Designing a nanobody against glutamate 5-kinase

The target was glutamate 5-kinase from Pseudomonas, possibly just one domain of it, with the sequence: MGMRDDIQSELAEAFDDDLADAVSQVTGSYTGPGVFDPLTETTTAETIVYTGRGVISGFKVERIDGANIKSGDARCVILSNEISAVPDVGHRFSADGTNYTVHSVSPDPAGATYQLHLRRA

The starting binder was this nanobody (VHH), numbered sequentially along its chain: DVQLVESGGGSVQAGGSLRLSCAASGKISSINSVGWFRQAPGKEREGVAAGLTLYGLTYYADSVKGRFTVSLDNAENTVYLQMNSLKPEDTALYYCAADSGYTLDLRKLEKADYWGQGTQVTVSS

Structure prediction before any mutation:
């Protein structure tokens, strides 16, 4: 079993137990590529939705500078094997009844997680 | 091997704050989880807080939740425990622990691979 699988197994166990109080149902969405109909000369696009669970947390007050990190910004950690799409900058994102936009996605060298910086919409 | 050295203990009045440090040295690339434990005189050692070194995920015992914060400085290979709103019952010898597994479970961390020698925290009323 590879290092990614080991990390994902340990974190899933923590999400189920030690972190359960911080785990929320999450929903992300984005507009898919449009389909042009040459007969009507219109373009239509679908909204793509994905769901999963994630651990939501805030930023420390001393890190909030009003530019890079704003009041109300949140962090979210999601297991990459538990979600059907790749979160990306600009996606709409909902957790705990709060609406956000994905502001950035931090690298995870092992590929085990998506680590999101969320900004309130 | 890994060596852990705690510092930052001392005496404060109730309501005060202290920041404990746990400096790690040696083969630290194998460490994936860290924990803070404490032992008061006449009591069993108890888990206080845990953290994962890569993901910024943390867990806190109910008795300290909201008052204590774990943070990591990977550049300095140091784990911190910020202790605010200290109470006399927080008086104890505080230990840091480090383990090769990815866990936030304080029971698993009680059996961690590496332990420091401890730093004393005394909170007077």
């Amino acid at each position: 079993m590879g290092m990614r699988d080991d990390i994902q197994s340990e974190l899933a166990e923590a999400f189920d137990d030690d972190l359960a109080d911080a785990v929320s149902q999450v929903t992300g969405s984005y507009t898919g590529p449009g389909v042009f109909d040459p007969l009507t000369e219109t373009t239509t696009a679908e909204t793509i939705v994905y769901t999963g669970r994630g651990v939501i947390s805030g930023f420390k007050v001393e890190r909030i500078d009003g530019a890079n990190i704003k009041s109300g910004d949140a962090r979210c950690v999601i297991l990459s094997n538990e979600i059907s799409a790749v979160p990306d900058v600009g996606h709409r994102f909902s957790a705990d009844g709060t609406n956000y936009t994905v502001h950035s996605v931090s690298p995870d060298p092992a590929g085990a997680t998506y680590q999101l910086h969320l900004r309130r919409a | 091997d890994v060596q852990l050295v705690e510092s930052g203990g001392g005496s404060v009045q109730a309501g005060g704050s202290l920041r404990l440090s746990c400096a790690a040295s040696g083969k630290i690339s194998s460490i994936n989880s860290v924990g803070w434990f404490r032992q008061a005189p006449g009591k069993e050692r108890e888990g206080v807080a845990a953290g994962l070194t890569l993901y910024g995920l943390t867990y806190y015992a109910d008795s300290v939740k909201g008052r204590f914060t774990v943070s990591l400085d990977n550049a300095e290979n140091t784990v911190y425990l910020q202790m605010n709103s200290l109470k006399p019952e927080d008086t104890a010898l505080y230990y840091c622990a480090a383990d090769s597994g990815y866990t936030l479970d304080l029971r698993k961390l009680e059996k961690a691979d590496y332990w420091g020698q401890g730093t004393q925290v005394t909170v007077s009323s």

All structures and effects on binding below were computed, and none has been tested by experiment.

Round 1. Applied to the starting binder, G to P at position 56 in CDR2 was predicted to benefit binding. The starting design could not be placed on the target with confidence, whereas the variant settled with P56 against the target's strand residues R75 and V77. Glycine leaves a backbone flexible, while proline restrains it and offers a small nonpolar ring. The substitution may therefore have both steadied the loop and supplied a surface suited to valine and the aliphatic part of arginine. This variant became the parent.

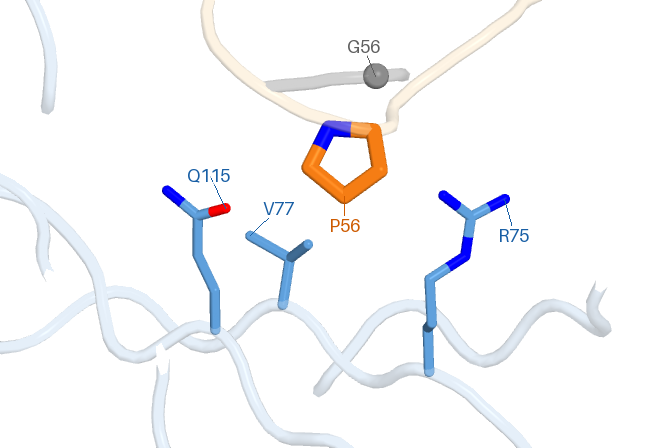
G to P at position 56 near target R75, V77 and Q115, with the old side chain in gray, the new one in orange and target residues in blue. Dashes in these pictures mark polar contacts in a single prediction; the discussion ignores those that don't recur across predictions.

Round 2. For Y to H at position 102 in CDR3, the predicted binding outlook was positive. Both rings lay against I7 and E10 in a target helix, and elsewhere the binder's P56 lost its contact with R75. These contacts did not explain the gain, although a smaller ring with polar nitrogens may suit a site shared by a hydrophobic and an acidic residue. H102 was carried forward.

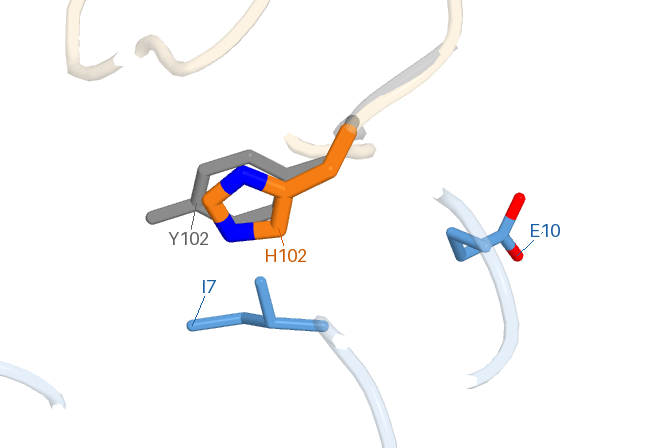
Y to H at position 102, with target I7 and E10.

Round 3. The binder carrying V in place of L at position 57 in CDR2 fell far below the parent in predicted binding. L57 had nestled among the target's L19, V55 and V77, and with valine the model found no reliable placement for the binder. Valine is also hydrophobic, but it is one carbon shorter and branches next to the backbone. It probably could not reach across this nonpolar patch, so the parent kept L57.

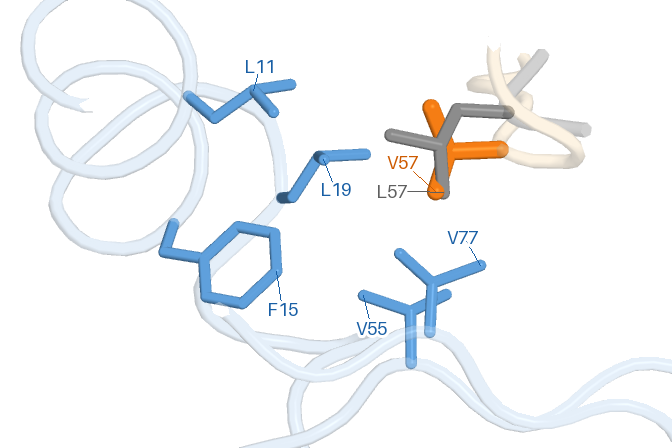
L to V at position 57, with target L11, F15, L19, V55 and V77.

Round 4. Substituting T to S at position 103 in CDR3 was predicted to be neutral for binding. Threonine only grazed the target's E10, and serine did the same, which suggested that the lost methyl group had contributed little. Elsewhere, the binder's P56 regained target R75 and its L57 reached target L11, without a net benefit. The parent was unchanged.

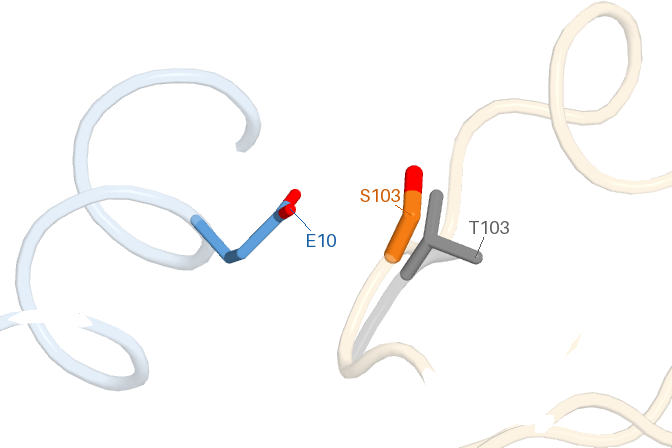
T to S at position 103, with target E10.

Round 5. With Y to T at position 55 in CDR2, the computed outlook for binding was strongly negative. Y55 had contacted the target's I7, L11, D108 and T113, bridging helix, loop and strand, whereas the threonine variant had no dependable pose. Threonine retains a hydroxyl but has neither the reach nor the broad face of an aromatic ring, and it likely left that space unfilled. Y55 stayed.

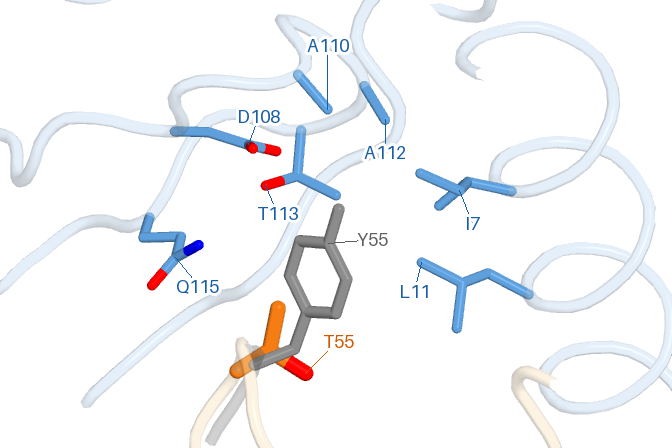
Y to T at position 55, with the variant laid onto the earlier design's pose near target I7, L11, D108 and T113.

Round 6. A variant with P to G at position 56, restoring the original residue, underperformed the parent in modelled binding. Proline's contact with the target's V77 gave way to a faint brush of glycine against R75. A new backbone hydrogen bond from the binder's L54 to target Q115 did not make up the difference. The result agreed with round 1 in suggesting that proline's rigidity, its nonpolar ring or both were useful, and P56 was retained.

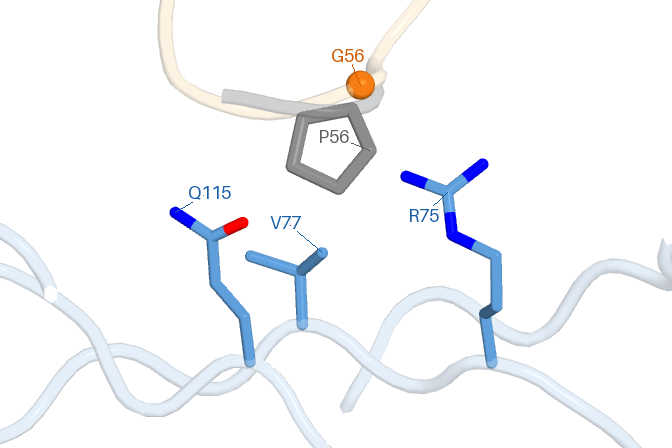
P to G at position 56, with target R75, V77 and Q115.

Round 7. Changing H to L at position 102 was predicted to be detrimental to binding. Histidine had lain against the target's I7 and E10, while leucine kept I7 but traded E10 for L11. An additional hydrophobic partner might look attractive, yet leucine has no polar group to offer a glutamate. Together with round 2, this suggested that the site preferred a compact polar ring to either a larger ring or an aliphatic chain. The parent kept H102.

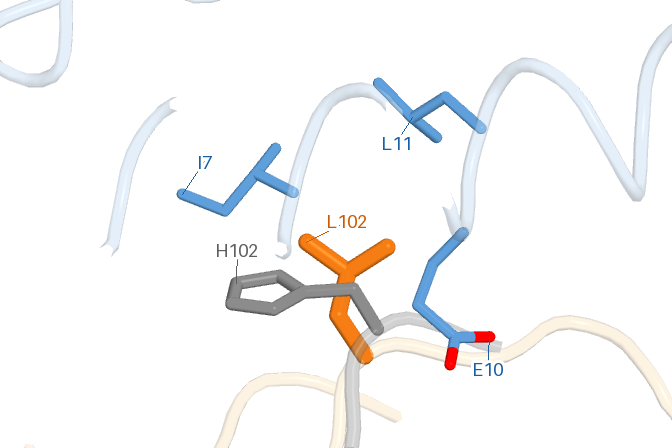
H to L at position 102, with target I7, E10 and L11.

Round 8. For L to H at position 54 in CDR2, combined with L to Y at position 104 in CDR3, the predicted binding outlook was very poor. In the parent, L54 made only slight contact with the target's Q115, and L104 rested on target L19. The double variant could not be docked with confidence. Tyrosine may have been too bulky beside L19, or histidine may have disturbed CDR2, but neither substitution was tested alone. Both were discarded.

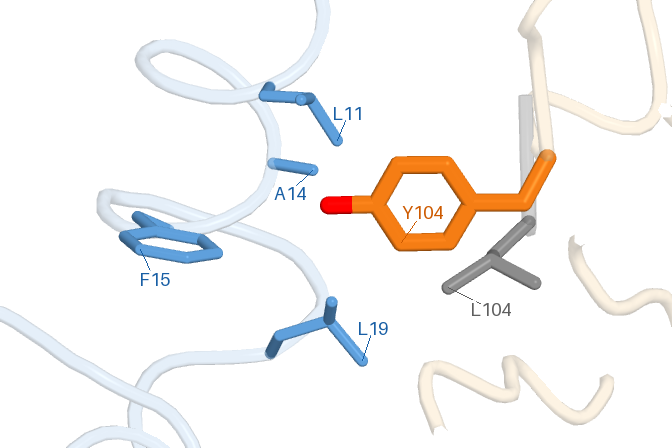
L to Y at position 104, with target L11, A14, F15 and L19.

Round 9. The binder with D to V at position 105 in CDR3 trailed the parent in predicted binding. D105 had sat close to the target's D18, a pairing of like charges. Valine removed that pairing and leaned on target E13 and A14, while the binder's Y59 gained a contact with target L19. These apparently favorable changes did not account for the decline. One possibility was that a branched, nonpolar residue suited this acidic surroundings poorly. The substitution was dropped.

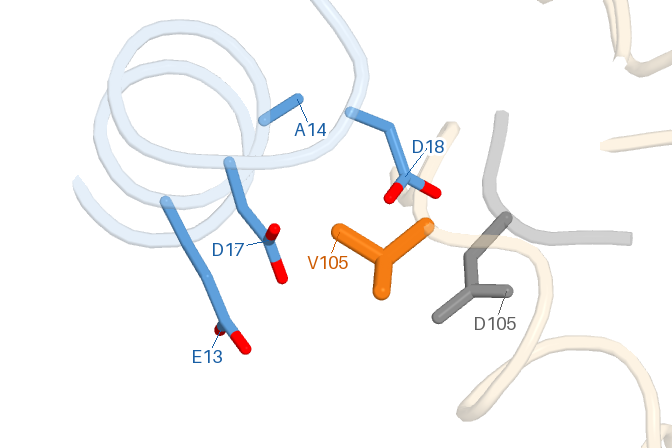
D to V at position 105, with target E13, A14, D17 and D18.

Round 10. Applied together in CDR3, G to P at position 101 and D to S at position 105 were predicted to improve binding. G101 had made no consistent contact, and proline lightly touched the target's E10. S105 skimmed target D18 without aspartate's negative charge, and the binder's H102 gained a hydrogen bond to E10. Proline may have held the histidine in position, while serine may have eased repulsion and kept the site polar. The credit could not be divided, and round 9 had shown that removing the charge did not guarantee a gain. The double variant became the parent.

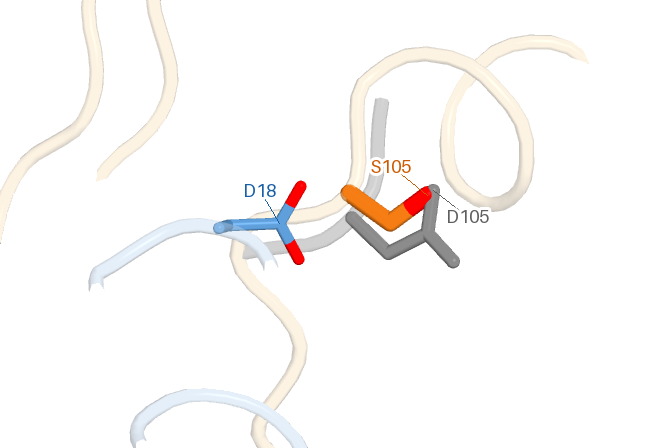
D to S at position 105, with target D18.

Round 11. With L to G at position 54 and P to G at position 56, the modelled binding outlook was negative. Position 54 lost its marginal contact with the target's Q115, and position 56 exchanged its hold on V77 for a glancing contact with R75. Between them, the binder's Y55 lost the hydrogen bond it made to target D108 in the parent. Flanking glycines plausibly loosened the tyrosine. Since glycine at 56 had already been unfavorable alone, the effect of glycine at 54 remained uncertain. Neither was kept.

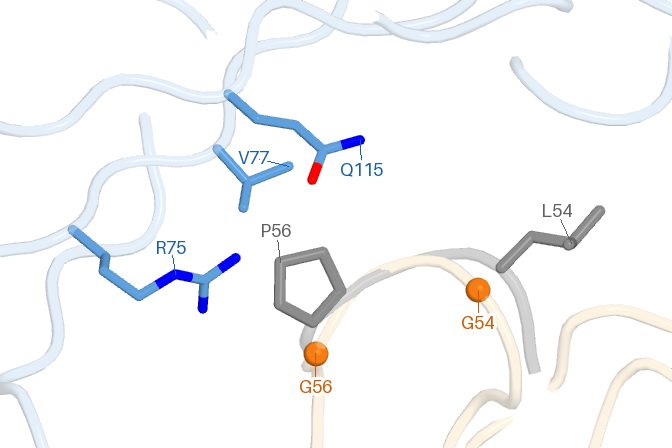
P to G at position 56 and L to G at position 54, with target R75, V77 and Q115.

Round 12. The variant carrying Y to K at position 59 in CDR2 roughly matched the parent in predicted binding. Tyrosine had rested against the target's D18. Lysine preserved that contact and added a hydrogen bond to the backbone of D18, but formed no salt bridge. Such a bond may merely replace one with water, at some cost in fixing a flexible side chain. The parent retained Y59.

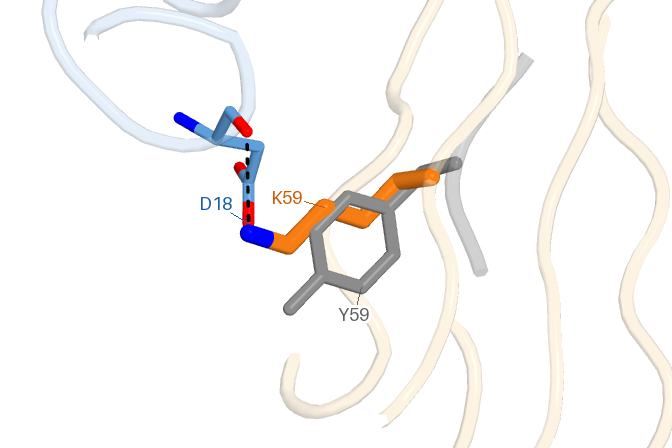
Y to K at position 59, with target D18.

Round 13. Substituting S to R at position 105 was predicted to be highly detrimental to binding. Serine had lightly touched the target's D18, so a positive charge might have seemed a natural fit. Arginine, however, found no lasting partner on the target, and the binder's Y55 lost its contact with target L11. The long side chain may have been hard to accommodate, shifting the binder at the expense of packing elsewhere. S105 stayed.

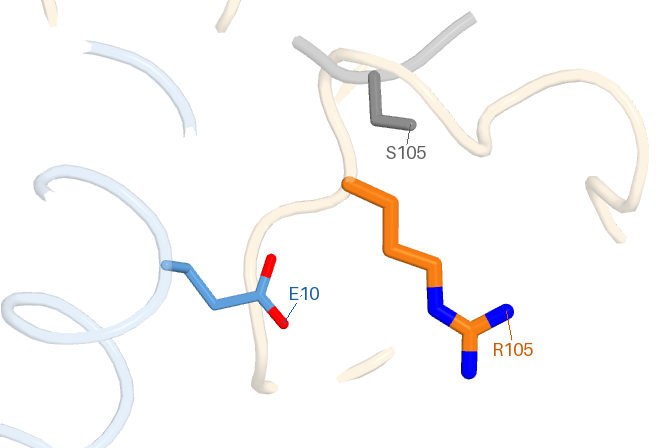
S to R at position 105, with the old binder laid onto the new pose and target E10 drawn.

Round 14. For L to P at position 57 together with T to R at position 58 in CDR2, the computed binding outlook was sharply negative. L57 had covered the target's L19, V55 and V77, while T58 had only brushed L19. After the substitutions, no trustworthy pose emerged. Losing leucine's reach was a plausible cause, given round 3, although consecutive prolines or the large arginine could also have distorted the loop. The pair was rejected.

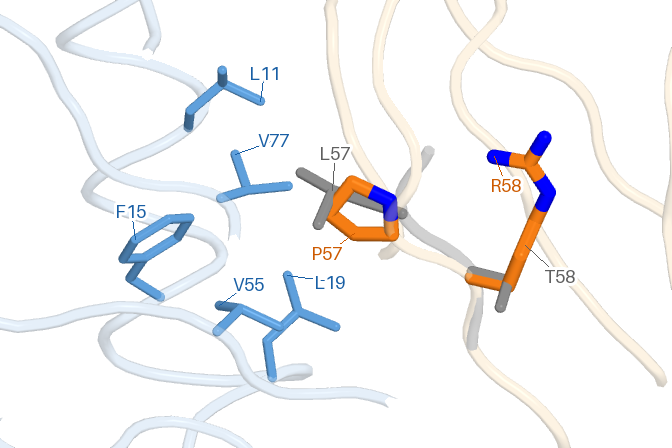
L to P at position 57 and T to R at position 58, with the variant laid onto the earlier design's pose near target L19, V55 and V77.

Round 15. The binder with Y to K at position 55 and S to W at position 105 fell well short of the parent in predicted binding, by a large margin. Y55 had contacted the target's I7, L11, D108 and T113 and hydrogen-bonded to D108, while S105 had grazed D18. The variant lacked a credible placement. Lysine probably could not replace the aromatic surface, and tryptophan may have crowded position 105. Each position had suffered from other single substitutions, so either could have been responsible. The parent stood.

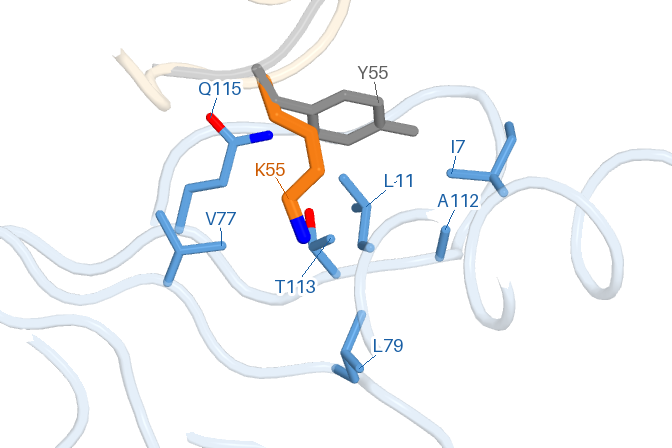
Y to K at position 55, with the variant laid onto the earlier design's pose near target I7, L11, T113 and Q115.

The best design overall came from round 10 and carried P56, P101, H102 and S105. Its predicted binding was far better than that of the start, with moderate confidence in the modelled interface. Its sequence was: DVQLVESGGGSVQAGGSLRLSCAASGKISSINSVGWFRQAPGKEREGVAAGLTLYPLTYYADSVKGRFTVSLDNAENTVYLQMNSLKPEDTALYYCAADSPHTLSLRKLEKADYWGQGTQVTVSS

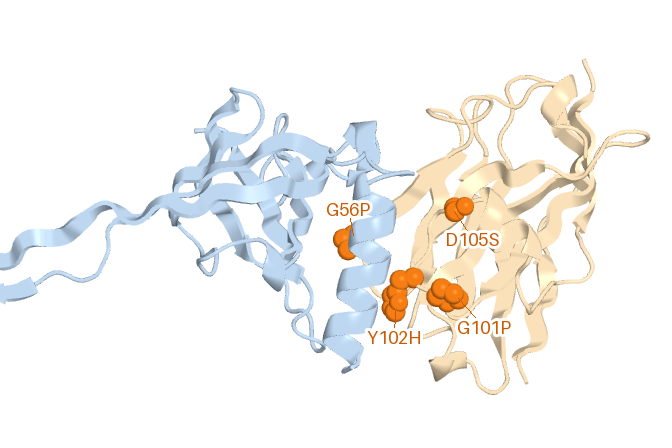
The whole final complex, with the target in pale blue, the binder in pale orange and the side chains that differ from the start as orange spheres.

For this target, the predictions favored a hydrophobic center supplied largely by the binder's CDR2. Position 55 called for an aromatic side chain such as tyrosine, spanning target I7, L11 and T113 and hydrogen-bonding to D108. Position 56 favored proline against target V77, and position 57 needed leucine's reach toward target L19, V55 and V77.

In CDR3, the predictions favored histidine at 102, lying on target I7 and hydrogen-bonding to E10, along with proline at 101 and a small, neutral, polar serine at 105, which were supported only as a pair. The binder's L104 against target L19, its K108 in a salt bridge with target E13 and its framework T69 against target K60 also contributed contacts, though none was varied alone. Position 59 tolerated tyrosine or lysine, and position 103 threonine or serine.

The predictions argued against shortening the side chains at 55 or 57, and against glycine at 56, leucine at 102, and valine or arginine at 105. Even beside the target's acidic residues, they favored side chains of fitting size and shape over simply adding positive charge.